The target is the DJ-1/PfpI domain-containing protein from Bacillales, and the binder is a nanobody, with residues numbered sequentially along each chain shown.

Target sequence: MKKTAILLYPQFSEYELSVALSILMQGNKPSVTVGLNHQPIKGESGLSCLVDSSVDEIKFSEFDSLLLPGCMDVMTFIKEPKLTEFVKQVNSSETVIASISSSPLLLAKAGLLRGRKFTVGLTEEAIENLGVFEKENYSEDVVVKDGNIITARGRGFIRFGIEFGKALKLTFDESWYKE

Starting nanobody: QVQLVESGGGLVQAGDSLRLSCAASGRTFGSIADGWFRQALGKEREFVAVINTVNDYTYYTDSVKGRFTISRDNAKNTVYLQMNSLKPEDTAVYYCARIPRGFQFSFLGTSDADYWGQGTQVTVSS

The predicted pose of the binder on its target:
Amino acid sequence: MKKTAILLYPQFSEYELSVALSILMQGNKPSVTVGLNHQPIKGESGLSCLVDSSVDEIKFSEFDSLLLPGCMDVMTFIKEPKLTEFVKQVNSSETVIASISSSPLLLAKAGLLRGRKFTVGLTEEAIENLGVFEKENYSEDVVVKDGNIITARGRGFIRFGIEFGKALKLTFDESWYKE
Amino acid sequence: QVQLVESGGGLVQAGDSLRLSCAASGRTFGSIADGWFRQALGKEREFVAVINTVNDYTYYTDSVKGRFTISRDNAKNTVYLQMNSLKPEDTAVYYCARIPRGFQFSFLGTSDADYWGQGTQVTVSS
């Protein structure tokens, strides 16, 4: 079974990964955390993480999916071309990509949202000012799936995780995440 | 109720340094970040610097990056702004602010803050 790449960066939103990670575990999906380098990463709520690998060390043929949390500092997505290049290199027509909150900005910068319906956890003003989104394809829905790409707003992290697990065709009990 | 009190402002010459302090008192609910904003005469209040209250991650507006340093002392419930290499363009009333939740560092505005101090004047001459 090919692996899921989980891309981490400073100030990533830990809670947005919670259900998706639990579902990967239930489905026995191997995963690799990937950072810009091996320096410890602090999430927005203070969780300290050491990644399994870096963007420079990945063998892309081992992956069939990508999981992207949001972060408080979107300048990371803007100023780090290695993140954009990593996303481009992992992507194929069959790669399942799940991107939540602010991280769809990285997909847009990589050109992966062209012609695709999407949502993003940014204000409409930010979407316009950043200039990389096709606004006619923007949806206010909490979770949007268009082909192999799932985008979501941060508050949709439960549905986001469930849709990711379904897209990967994993076996899991989604009723575990329902109130 | 939260009170935020700034101190450390004053009149200095270009190239000088100042250190601003913001002490919080009273009851507080959780905050995600503490920030500094400034307002020059005739201009809108603008973001200067912010620090995450948990992990000390910092973000600065471009015009002060490399010259200003924000820091916290959690034991004293105080946030600082060290301002080096001051320029006349830095002349403003400086306000500290508490930022309670869900924001993007790159897009911080006055609507993100729920409590403000009364401000301290910084004037940089020549």
């Amino acid at each position: 079974m090919k692996k899921t790449a989980i891309l981490l960066y400073p100030q990533f939103s830990e809670y947005e990964l919670s259900v998706a990670l639990s579902i990967l575990m239930q489905g026995n999906k191997p995963s690799v955390t990937v950072g810009l380098n091996h320096q410890p990463i602090k999430g927005e709520s203070g969780l300290s993480c050491l990644v399994d690998s870096s963007v420079d060390e990945i063998k892309f043929s081992e992956f069939d999916s990508l999981l992207l949390p949001g972060c408080m500092d979107v300048m990371t997505f803007i100023k780090e071309p290695k993140l954009t290049e990593f996303v481009k290199q992992v992507n194929s027509s069959e790669t399942v990509i799940a991107s939540i909150s602010s991280s769809p900005l990285l997909l847009a910068k990589a050109g992966l949202l062209r012609g695709r319906k999407f949502t993003v956890g940014l204000t409409e003003e930010a979407i316009e000012n950043l200039g990389v989104f096709e606004k006619e394809n923007y949806s206010e829905d909490v979770v949007v799936k268009d082909g192999n790409i799932i985008t979501a707003r941060g508050r949709g992290f439960i549905r986001f995780g469930i849709e990711f697990g379904k897209a990967l065709k994993l076996t899991f009990d989604e009723s575990w995440y329902k109130e | 109720q939260v009170q935020l009190v700034e101190s450390g402002g004053g009149l200095v010459q270009a190239g000088d340094s100042l250190r601003l302090s913001c002490a919080a008192s009273g009851r507080t609910f959780g905050s995600i970040a503490d920030g500094w904003f400034r307002q020059a005469l005739g201009k809108e209040r603008e973001f200067v610097a912010v620090i995450n209250t948990v992990n000390d991650y910092t973000y600065y507006t471009d015009s002060v990056k490399g010259r200003f340093t924000i820091s916290r002392d959690n034991a004293k419930n105080t946030v600082y702004l060290q301002m080096n290499s001051l320029k006349p363009e830095d002349t403003a009333v400086y306000y500290c602010a508490r930022i309670p939740r869900g924001f993007q560092f790159s897009f911080l505005g006055t609507s993100d803050a729920d409590y403000w101090g009364q401000g301290t004047q910084v004037t940089v001459s020549s």

The structures and the binding effects described here are all inferred by computation; none has been measured.

What happens with tyrosine in place of Asn55, in the second binding loop (CDR2), and leucine in place of Phe103, in the third (CDR3)? This mutant comes out behind the starting design in the prediction. Tyr55 keeps Asn55's hydrogen bonds to the target's Gln11 and the backbone of Gly43, and adds contact with Gly46. Phe103 had lain against the target's Met72, whereas Leu103 only grazes Thr123. The binder's Gln104 also loses its hold on Cys71 and Met72. New salt bridges to the target's Lys79 and Glu44 don't make up for this. One plausible reason is the loss of the aromatic ring at 103, though the two substitutions can't be separated.

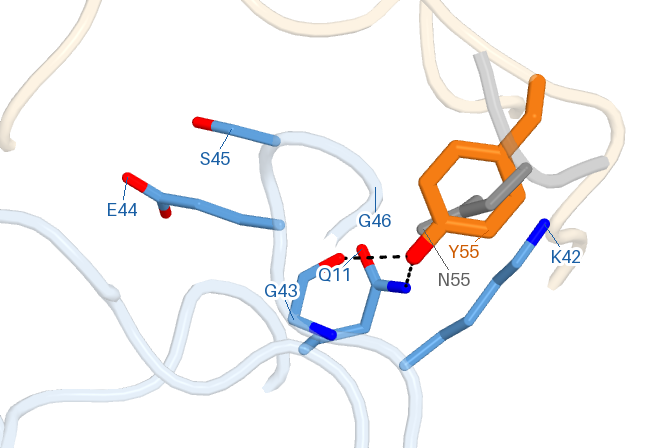
Tyrosine in place of Asn55 (old side chain gray, new one orange), with target residues Gln11, Lys42, Gly43 and Glu44 among those in blue. In every panel, a dashed line is a polar contact in that particular model; the description keeps to bonds found in a majority of the models.

Could three changes toward greasier or differently shaped side chains work: phenylalanine in place of Ile32 in the first loop (CDR1), valine in place of Asn52 in CDR2, and valine in place of Phe103? By the score, this mutant is far inferior to the best design so far, and the model finds no placement it trusts. Before the change, Ile32 and Phe103 both rest on the target's Met72, while Asn52 hydrogen-bonds to Gln11 and to the backbone of Glu44. Valine's side chain can't form hydrogen bonds, which probably hurts at 52, but the share of each substitution is unknown.

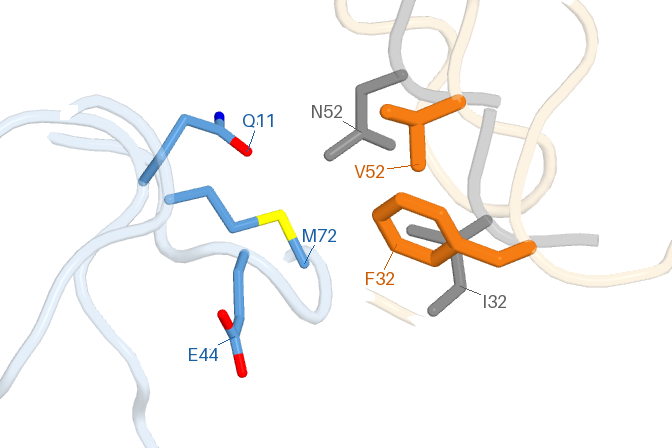
Valine in place of Asn52 and phenylalanine in place of Ile32, near the target's Gln11, Glu44 and Met72.

What do two small changes do, threonine in place of Ser31 in CDR1 and alanine in place of Ser106 in CDR3? The modelled interaction gets stronger, and this mutant becomes the best design so far. Residue 31 has no steady contact with the target before or after. Residue 106 touches the target's Met75 in both versions, and alanine, being less polar than serine, may suit that greasy neighbor slightly better. Elsewhere, the binder's Tyr57 picks up contact with the target's Pro10. Which substitution matters more is left open.

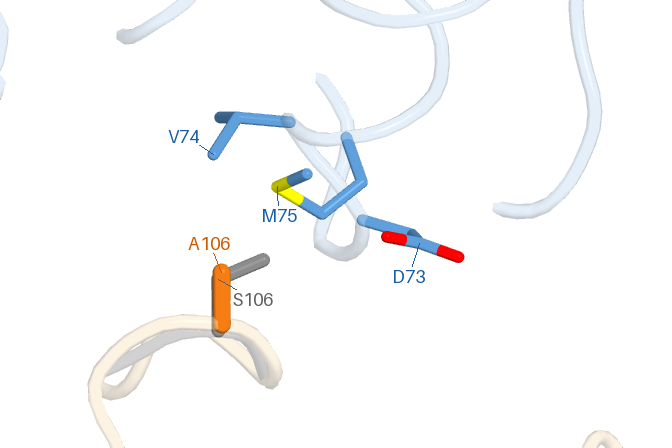
Alanine in place of Ser106, beside the target's Asp73, Val74 and Met75.

How does the interface take three polar replacements at once: glutamine in place of Tyr57, lysine in place of Gln104 and glutamine in place of Phe105? This mutant is expected to reduce affinity greatly, and its predicted pose is unreliable. Three contact residues are replaced together. Tyr57 packs against the target's Pro10, Gln11 and Asp73 and hydrogen-bonds to Asp73. Gln104 hydrogen-bonds to the backbone of Cys71 and Val74, and Phe105 covers Met72 and Asp73. Losing two aromatic rings is a likely part of the trouble, but no single change can be blamed.

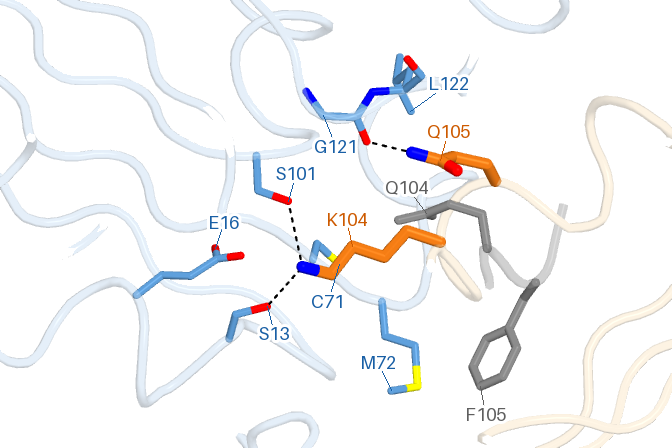
Lysine in place of Gln104 and glutamine in place of Phe105, near the target's Cys71, Met72, Gly121 and Leu122.

The target's Asp73 is negatively charged, so would a positive charge nearby help? The next mutant has arginine in place of Tyr57 and leucine in place of Tyr59, both in CDR2. It falls far behind the best design so far in the prediction, again without a dependable pose. Tyr57 offers both a ring and a hydrogen bond to Asp73, and Tyr59 rests on Asp73 and Met75. Opposite charge alone evidently doesn't rescue this pair of substitutions, perhaps because arginine lacks tyrosine's aromatic ring.

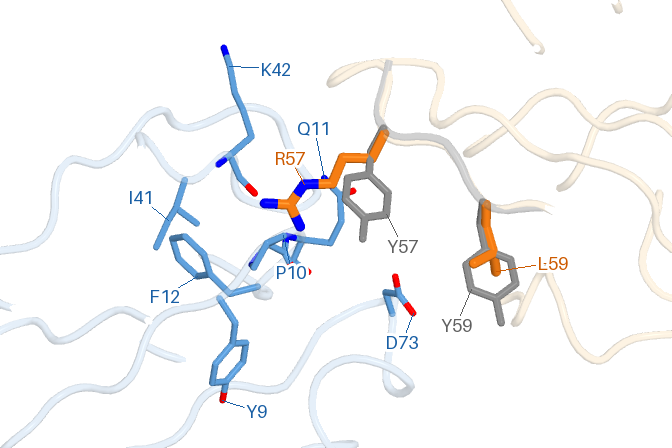
Arginine in place of Tyr57 and leucine in place of Tyr59, laid onto the earlier design's pose, near the target's Pro10, Gln11 and Asp73.

Can the hydrogen-bonding residues be swapped, with phenylalanine in place of Asn52, threonine in place of Asn55 and glutamate in place of Gln104? The modelled interaction gets much weaker, and the model can't place the mutant with confidence. All three original residues use their side chains to hydrogen-bond to the target: Asn52 to Gln11 and Glu44, Asn55 to Gln11 and Gly43, Gln104 to Cys71 and Val74. Phenylalanine's side chain can't hydrogen-bond, and glutamate brings a negative charge where a neutral amide had been. Either could contribute.

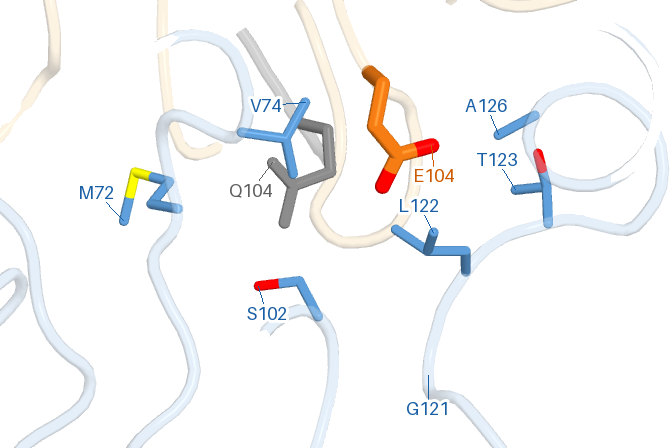
Glutamate in place of Gln104, near the target's Met72, Val74, Ser102 and Leu122.

Is there room for a bigger ring, with tryptophan in place of Phe107 in CDR3 and histidine in place of Tyr59? By the score, this mutant is neither superior nor inferior, so the best design so far stays. Trp107 keeps Phe107's contacts with the target's Val74, Ala126 and Leu130 and adds Leu122, as a larger aromatic side chain might. His59 gives up Tyr59's contact with Asp73 and Met75. Gains and losses may simply cancel, and the level result suggests that contact at 59 isn't essential.

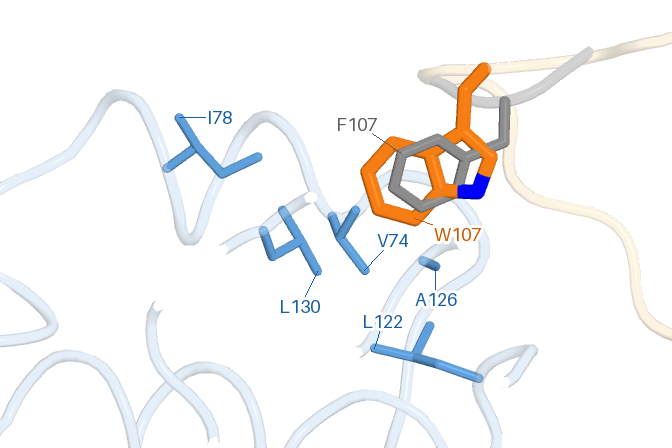
Tryptophan in place of Phe107, among the target's Val74, Leu122, Ala126 and Leu130.

What does a single hydroxyl group do? Here phenylalanine replaces Tyr57 and tyrosine replaces Phe105, along with leucine in place of Phe103. The prediction puts this mutant behind the best design so far. Phe57 still packs on the target's Gln11 and Asp73 but loses the hydrogen bond to Asp73, since it has no hydroxyl. Leu103 makes only slight contact with Met72. Tyr105, by contrast, keeps everything Phe105 had, including its backbone's hydrogen bond with Met72. Suspicion therefore falls on 57 and 103, without settling which.

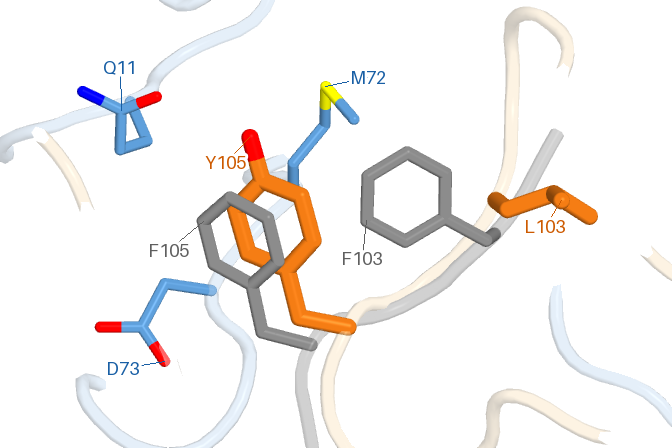
Tyrosine in place of Phe105 and leucine in place of Phe103, near the target's Gln11, Met72 and Asp73.

Does Phe107 need its ring? This mutant has leucine there, with serine in place of both Thr31 and Ala106, undoing the two earlier changes. It is expected to reduce affinity. Leu107 still reaches the target's Val74 and Leu130 but loses Ala126, which fits a smaller, non-aromatic side chain. Ser106 continues to touch Met75, and residue 31 still touches nothing steadily. Because the two reversals come along, the drop can't be pinned on leucine alone.

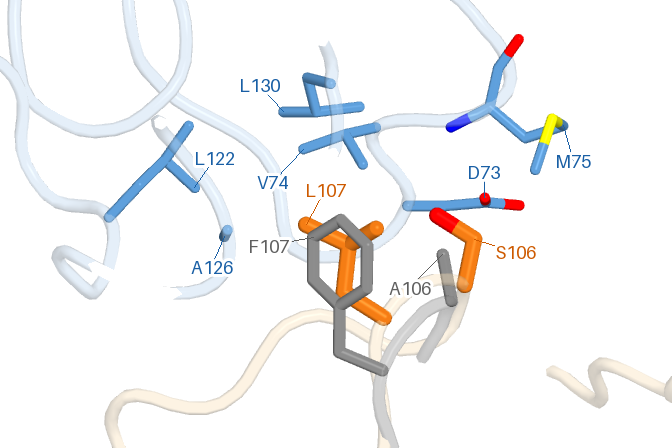
Leucine in place of Phe107 and serine in place of Ala106, near the target's Val74, Met75, Ala126 and Leu130.

What if a hydroxyl moves from one ring to another, with phenylalanine in place of Tyr59 and tyrosine in place of Phe105? The modelled interaction holds about level, so nothing is carried forward. Phe59 rests on the target's Asp73 and Met75 just as Tyr59 did, and Tyr105 matches Phe105's contacts with Met72 and Asp73. Both positions keep an aromatic ring, which probably explains the calm. Asn52's hydrogen bonds disappear from this model, while Asn55 gains one to the backbone of Glu44.

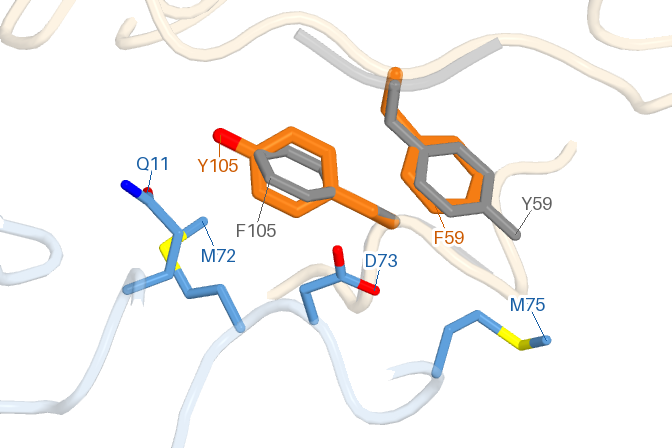
Tyrosine in place of Phe105 and phenylalanine in place of Tyr59, near the target's Gln11, Met72, Asp73 and Met75.

Can flexible or branched greasy side chains serve at the tip of CDR3, with methionine in place of Phe103 and isoleucine in place of Gln104? This mutant is far inferior by the score, and no trustworthy pose emerges. Phe103 covers the target's Met72, and Gln104 hydrogen-bonds to the backbone of Cys71 and Val74 while packing on Met72 and Val74. Isoleucine could still offer greasy contact, but its side chain can't replace those hydrogen bonds, a likely cost. Methionine's own effect remains hidden.

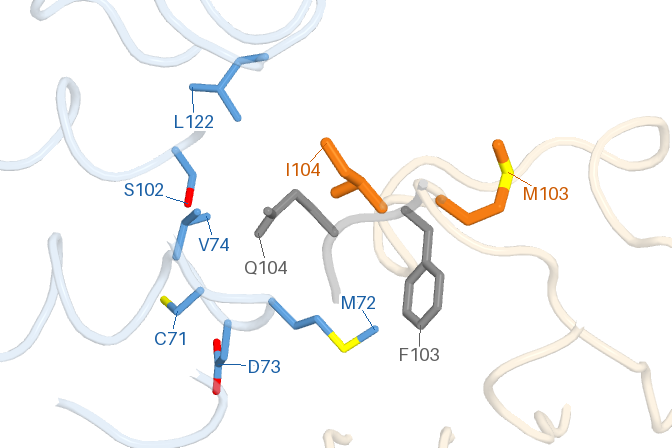
Isoleucine in place of Gln104 and methionine in place of Phe103, laid onto the earlier design's pose, near the target's Cys71, Met72 and Val74.

Would histidine in place of Asn52 and lysine in place of Phe105 fare well, given that both can hydrogen-bond? The mutant drops far behind in the prediction, and its pose can't be relied on. Asn52 bonds to the target's Gln11 and the backbone of Glu44, and histidine, though polar, has a different size and shape. Lys105 puts a charged, flexible chain where an aromatic ring had covered Met72 and Asp73. The latter looks like the harsher change, but that is only an inference.

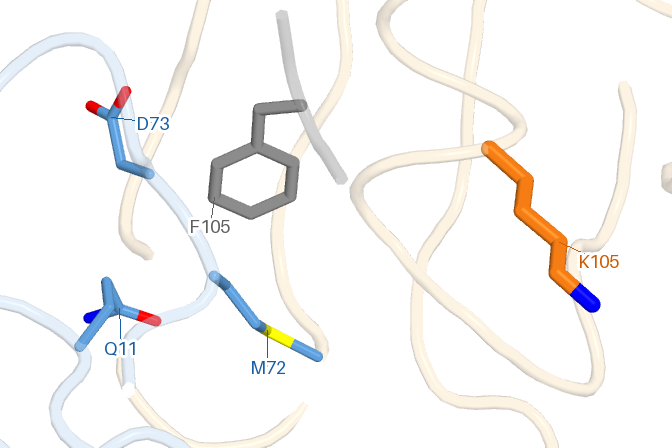
Lysine in place of Phe105, laid onto the earlier design's pose, near the target's Gln11, Met72 and Asp73.

Can a large aromatic residue take over from Gln104? This mutant has tyrosine there and isoleucine in place of Phe107. It is expected to reduce affinity. Tyr104 finds new partners, packing on the target's Val74, Ser102 and Leu122 and hydrogen-bonding to the backbone of Gly121, but it gives up the bonds to Cys71 and Val74. Ile107 keeps Val74 and Leu130 and loses Ala126. The new contacts apparently don't repay the old ones, though the two substitutions share the blame.

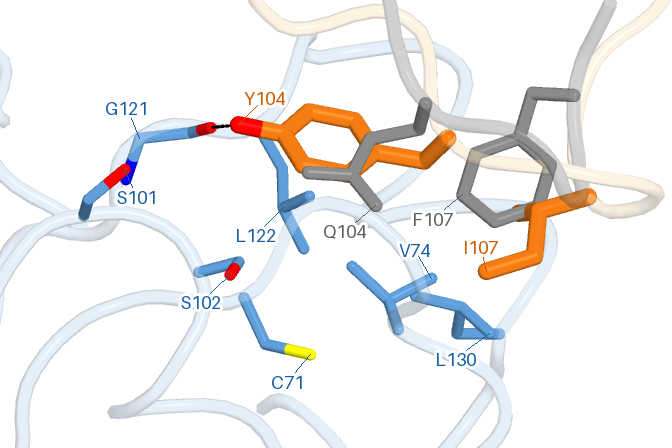
Tyrosine in place of Gln104 and isoleucine in place of Phe107, near the target's Cys71, Val74, Gly121 and Leu122.

What does valine in place of Asn52 do when paired with leucine in place of Phe107? The modelled interaction weakens severely, with no confident placement. Val52 can't supply Asn52's side-chain hydrogen bonds to Gln11 and Glu44, and Leu107 lacks the ring that Phe107 sets against the target's Val74, Ala126 and Leu130. Leucine at 107 kept a settled pose in the earlier mutant, so valine at 52 may add much of the damage here, but the different companions leave that uncertain.

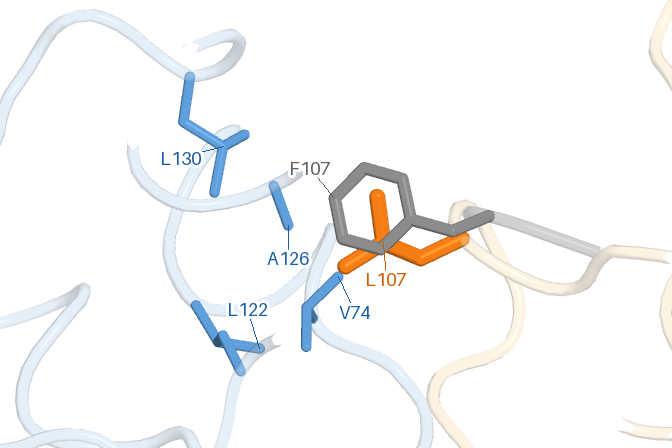
Leucine in place of Phe107, near the target's Val74, Leu122, Ala126 and Leu130.

Can residues away from the main contacts matter? Here proline replaces Phe29 in CDR1, histidine replaces Tyr59 and arginine replaces Pro100 in CDR3. This mutant comes out ahead in the prediction and becomes the best design so far. Yet none of the three new residues touches the target steadily. His59 loses Tyr59's packing on Asp73 and Met75, and Asn55 loses its hydrogen bond to Gln11, while Val54 gains contact with Ser45. These contacts don't explain the improvement, and no substitution can be singled out.

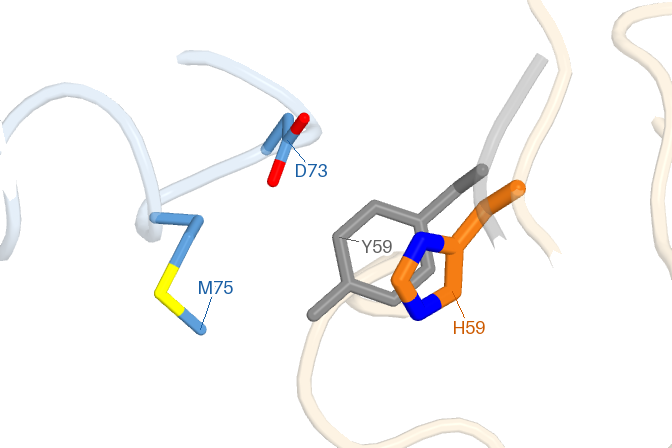
Histidine in place of Tyr59, beside the target's Asp73 and Met75.

What about arginine in place of Thr53 in CDR2 and isoleucine in place of Leu108 in CDR3, neither original residue touching the target? By the score, this mutant is superior, and it takes over as the best design so far. The new side chains make no steady contact either, and nothing else at the interface changes noticeably. The contacts leave the gain unexplained.

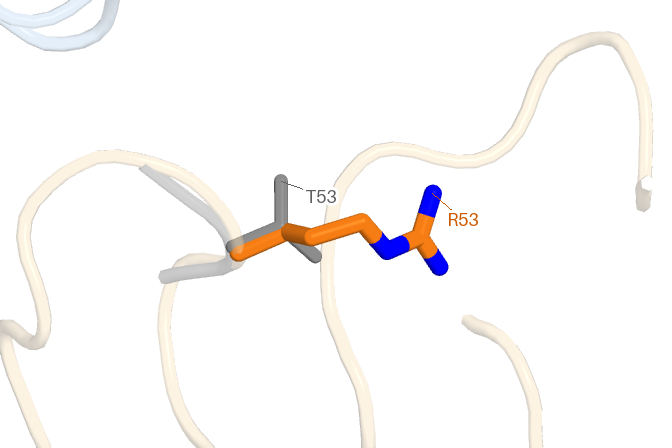
Arginine in place of Thr53, with no target residue close enough to be drawn.

Does leucine suit the center of the site, in place of both Tyr57 and Phe105? It is expected to reduce affinity greatly. Leu57 still touches the target's Gln11 but loses both packing on and hydrogen bonding to Asp73. Leu105 keeps contact with Met72 and Asp73, and its backbone still bonds to Met72. Ile32 loses Met72, and Asn52 loses Gln11. Contact survives at 105 without the ring, so the loss of Tyr57's hydroxyl and ring may weigh more, although the pair was never separated.

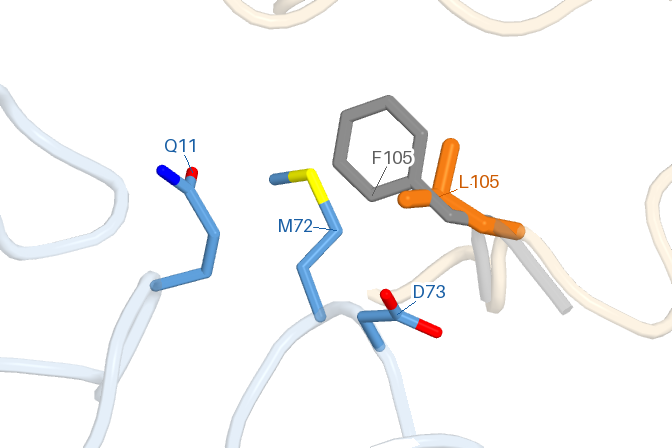
Leucine in place of Phe105, near the target's Gln11, Met72 and Asp73.

That leaves the mutant with Arg53 and Ile108 as the best overall. It also carries Pro29, Thr31, His59, Arg100 and Ala106, and is predicted to bind far better than the starting design.

Final design: QVQLVESGGGLVQAGDSLRLSCAASGRTPGTIADGWFRQALGKEREFVAVINRVNDYTHYTDSVKGRFTISRDNAKNTVYLQMNSLKPEDTAVYYCARIRRGFQFAFIGTSDADYWGQGTQVTVSS

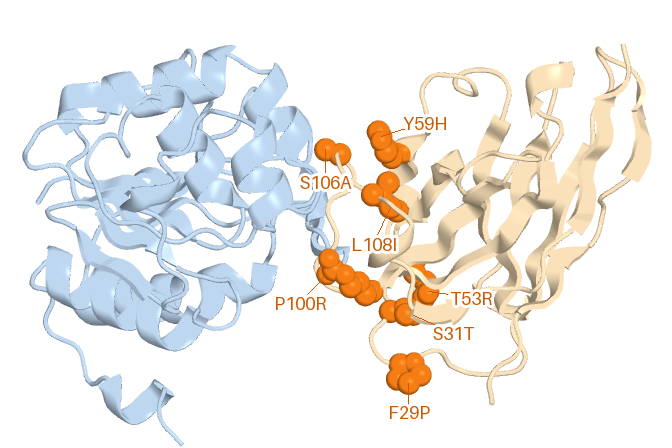
The whole final complex, target pale blue and binder pale orange, with the side chains that differ from the start as orange spheres.

What, then, does this target want from a binder? The predictions favor a CDR3 that sets aromatic rings against greasy target residues: phenylalanine at 103 over Met72, phenylalanine at 105 over Met72 and Asp73, and phenylalanine at 107 against Val74, Ala126 and Leu130. Tyrosine seems acceptable at 105 and tryptophan at 107. Between them, glutamine at 104 is favored for its neutral, hydrogen-bonding side chain; lysine, glutamate, isoleucine and tyrosine all appear in weaker mutants. In CDR2, asparagine at 52 and 55 bonds to the loops around Gln11 and Gly43–Glu44, and tyrosine at 57 offers Asp73 both a ring and a hydrogen bond. The predictions advise against replacing these residues with greasy or charged ones, though every such test included other changes. Position 59 is more forgiving, accepting phenylalanine or histidine. At 106, small alanine sits well beside Met75. The gains that came with changes at 29, 53, 100 and 108 suggest that residues outside the contact surface deserve testing too, even when the contacts can't say why.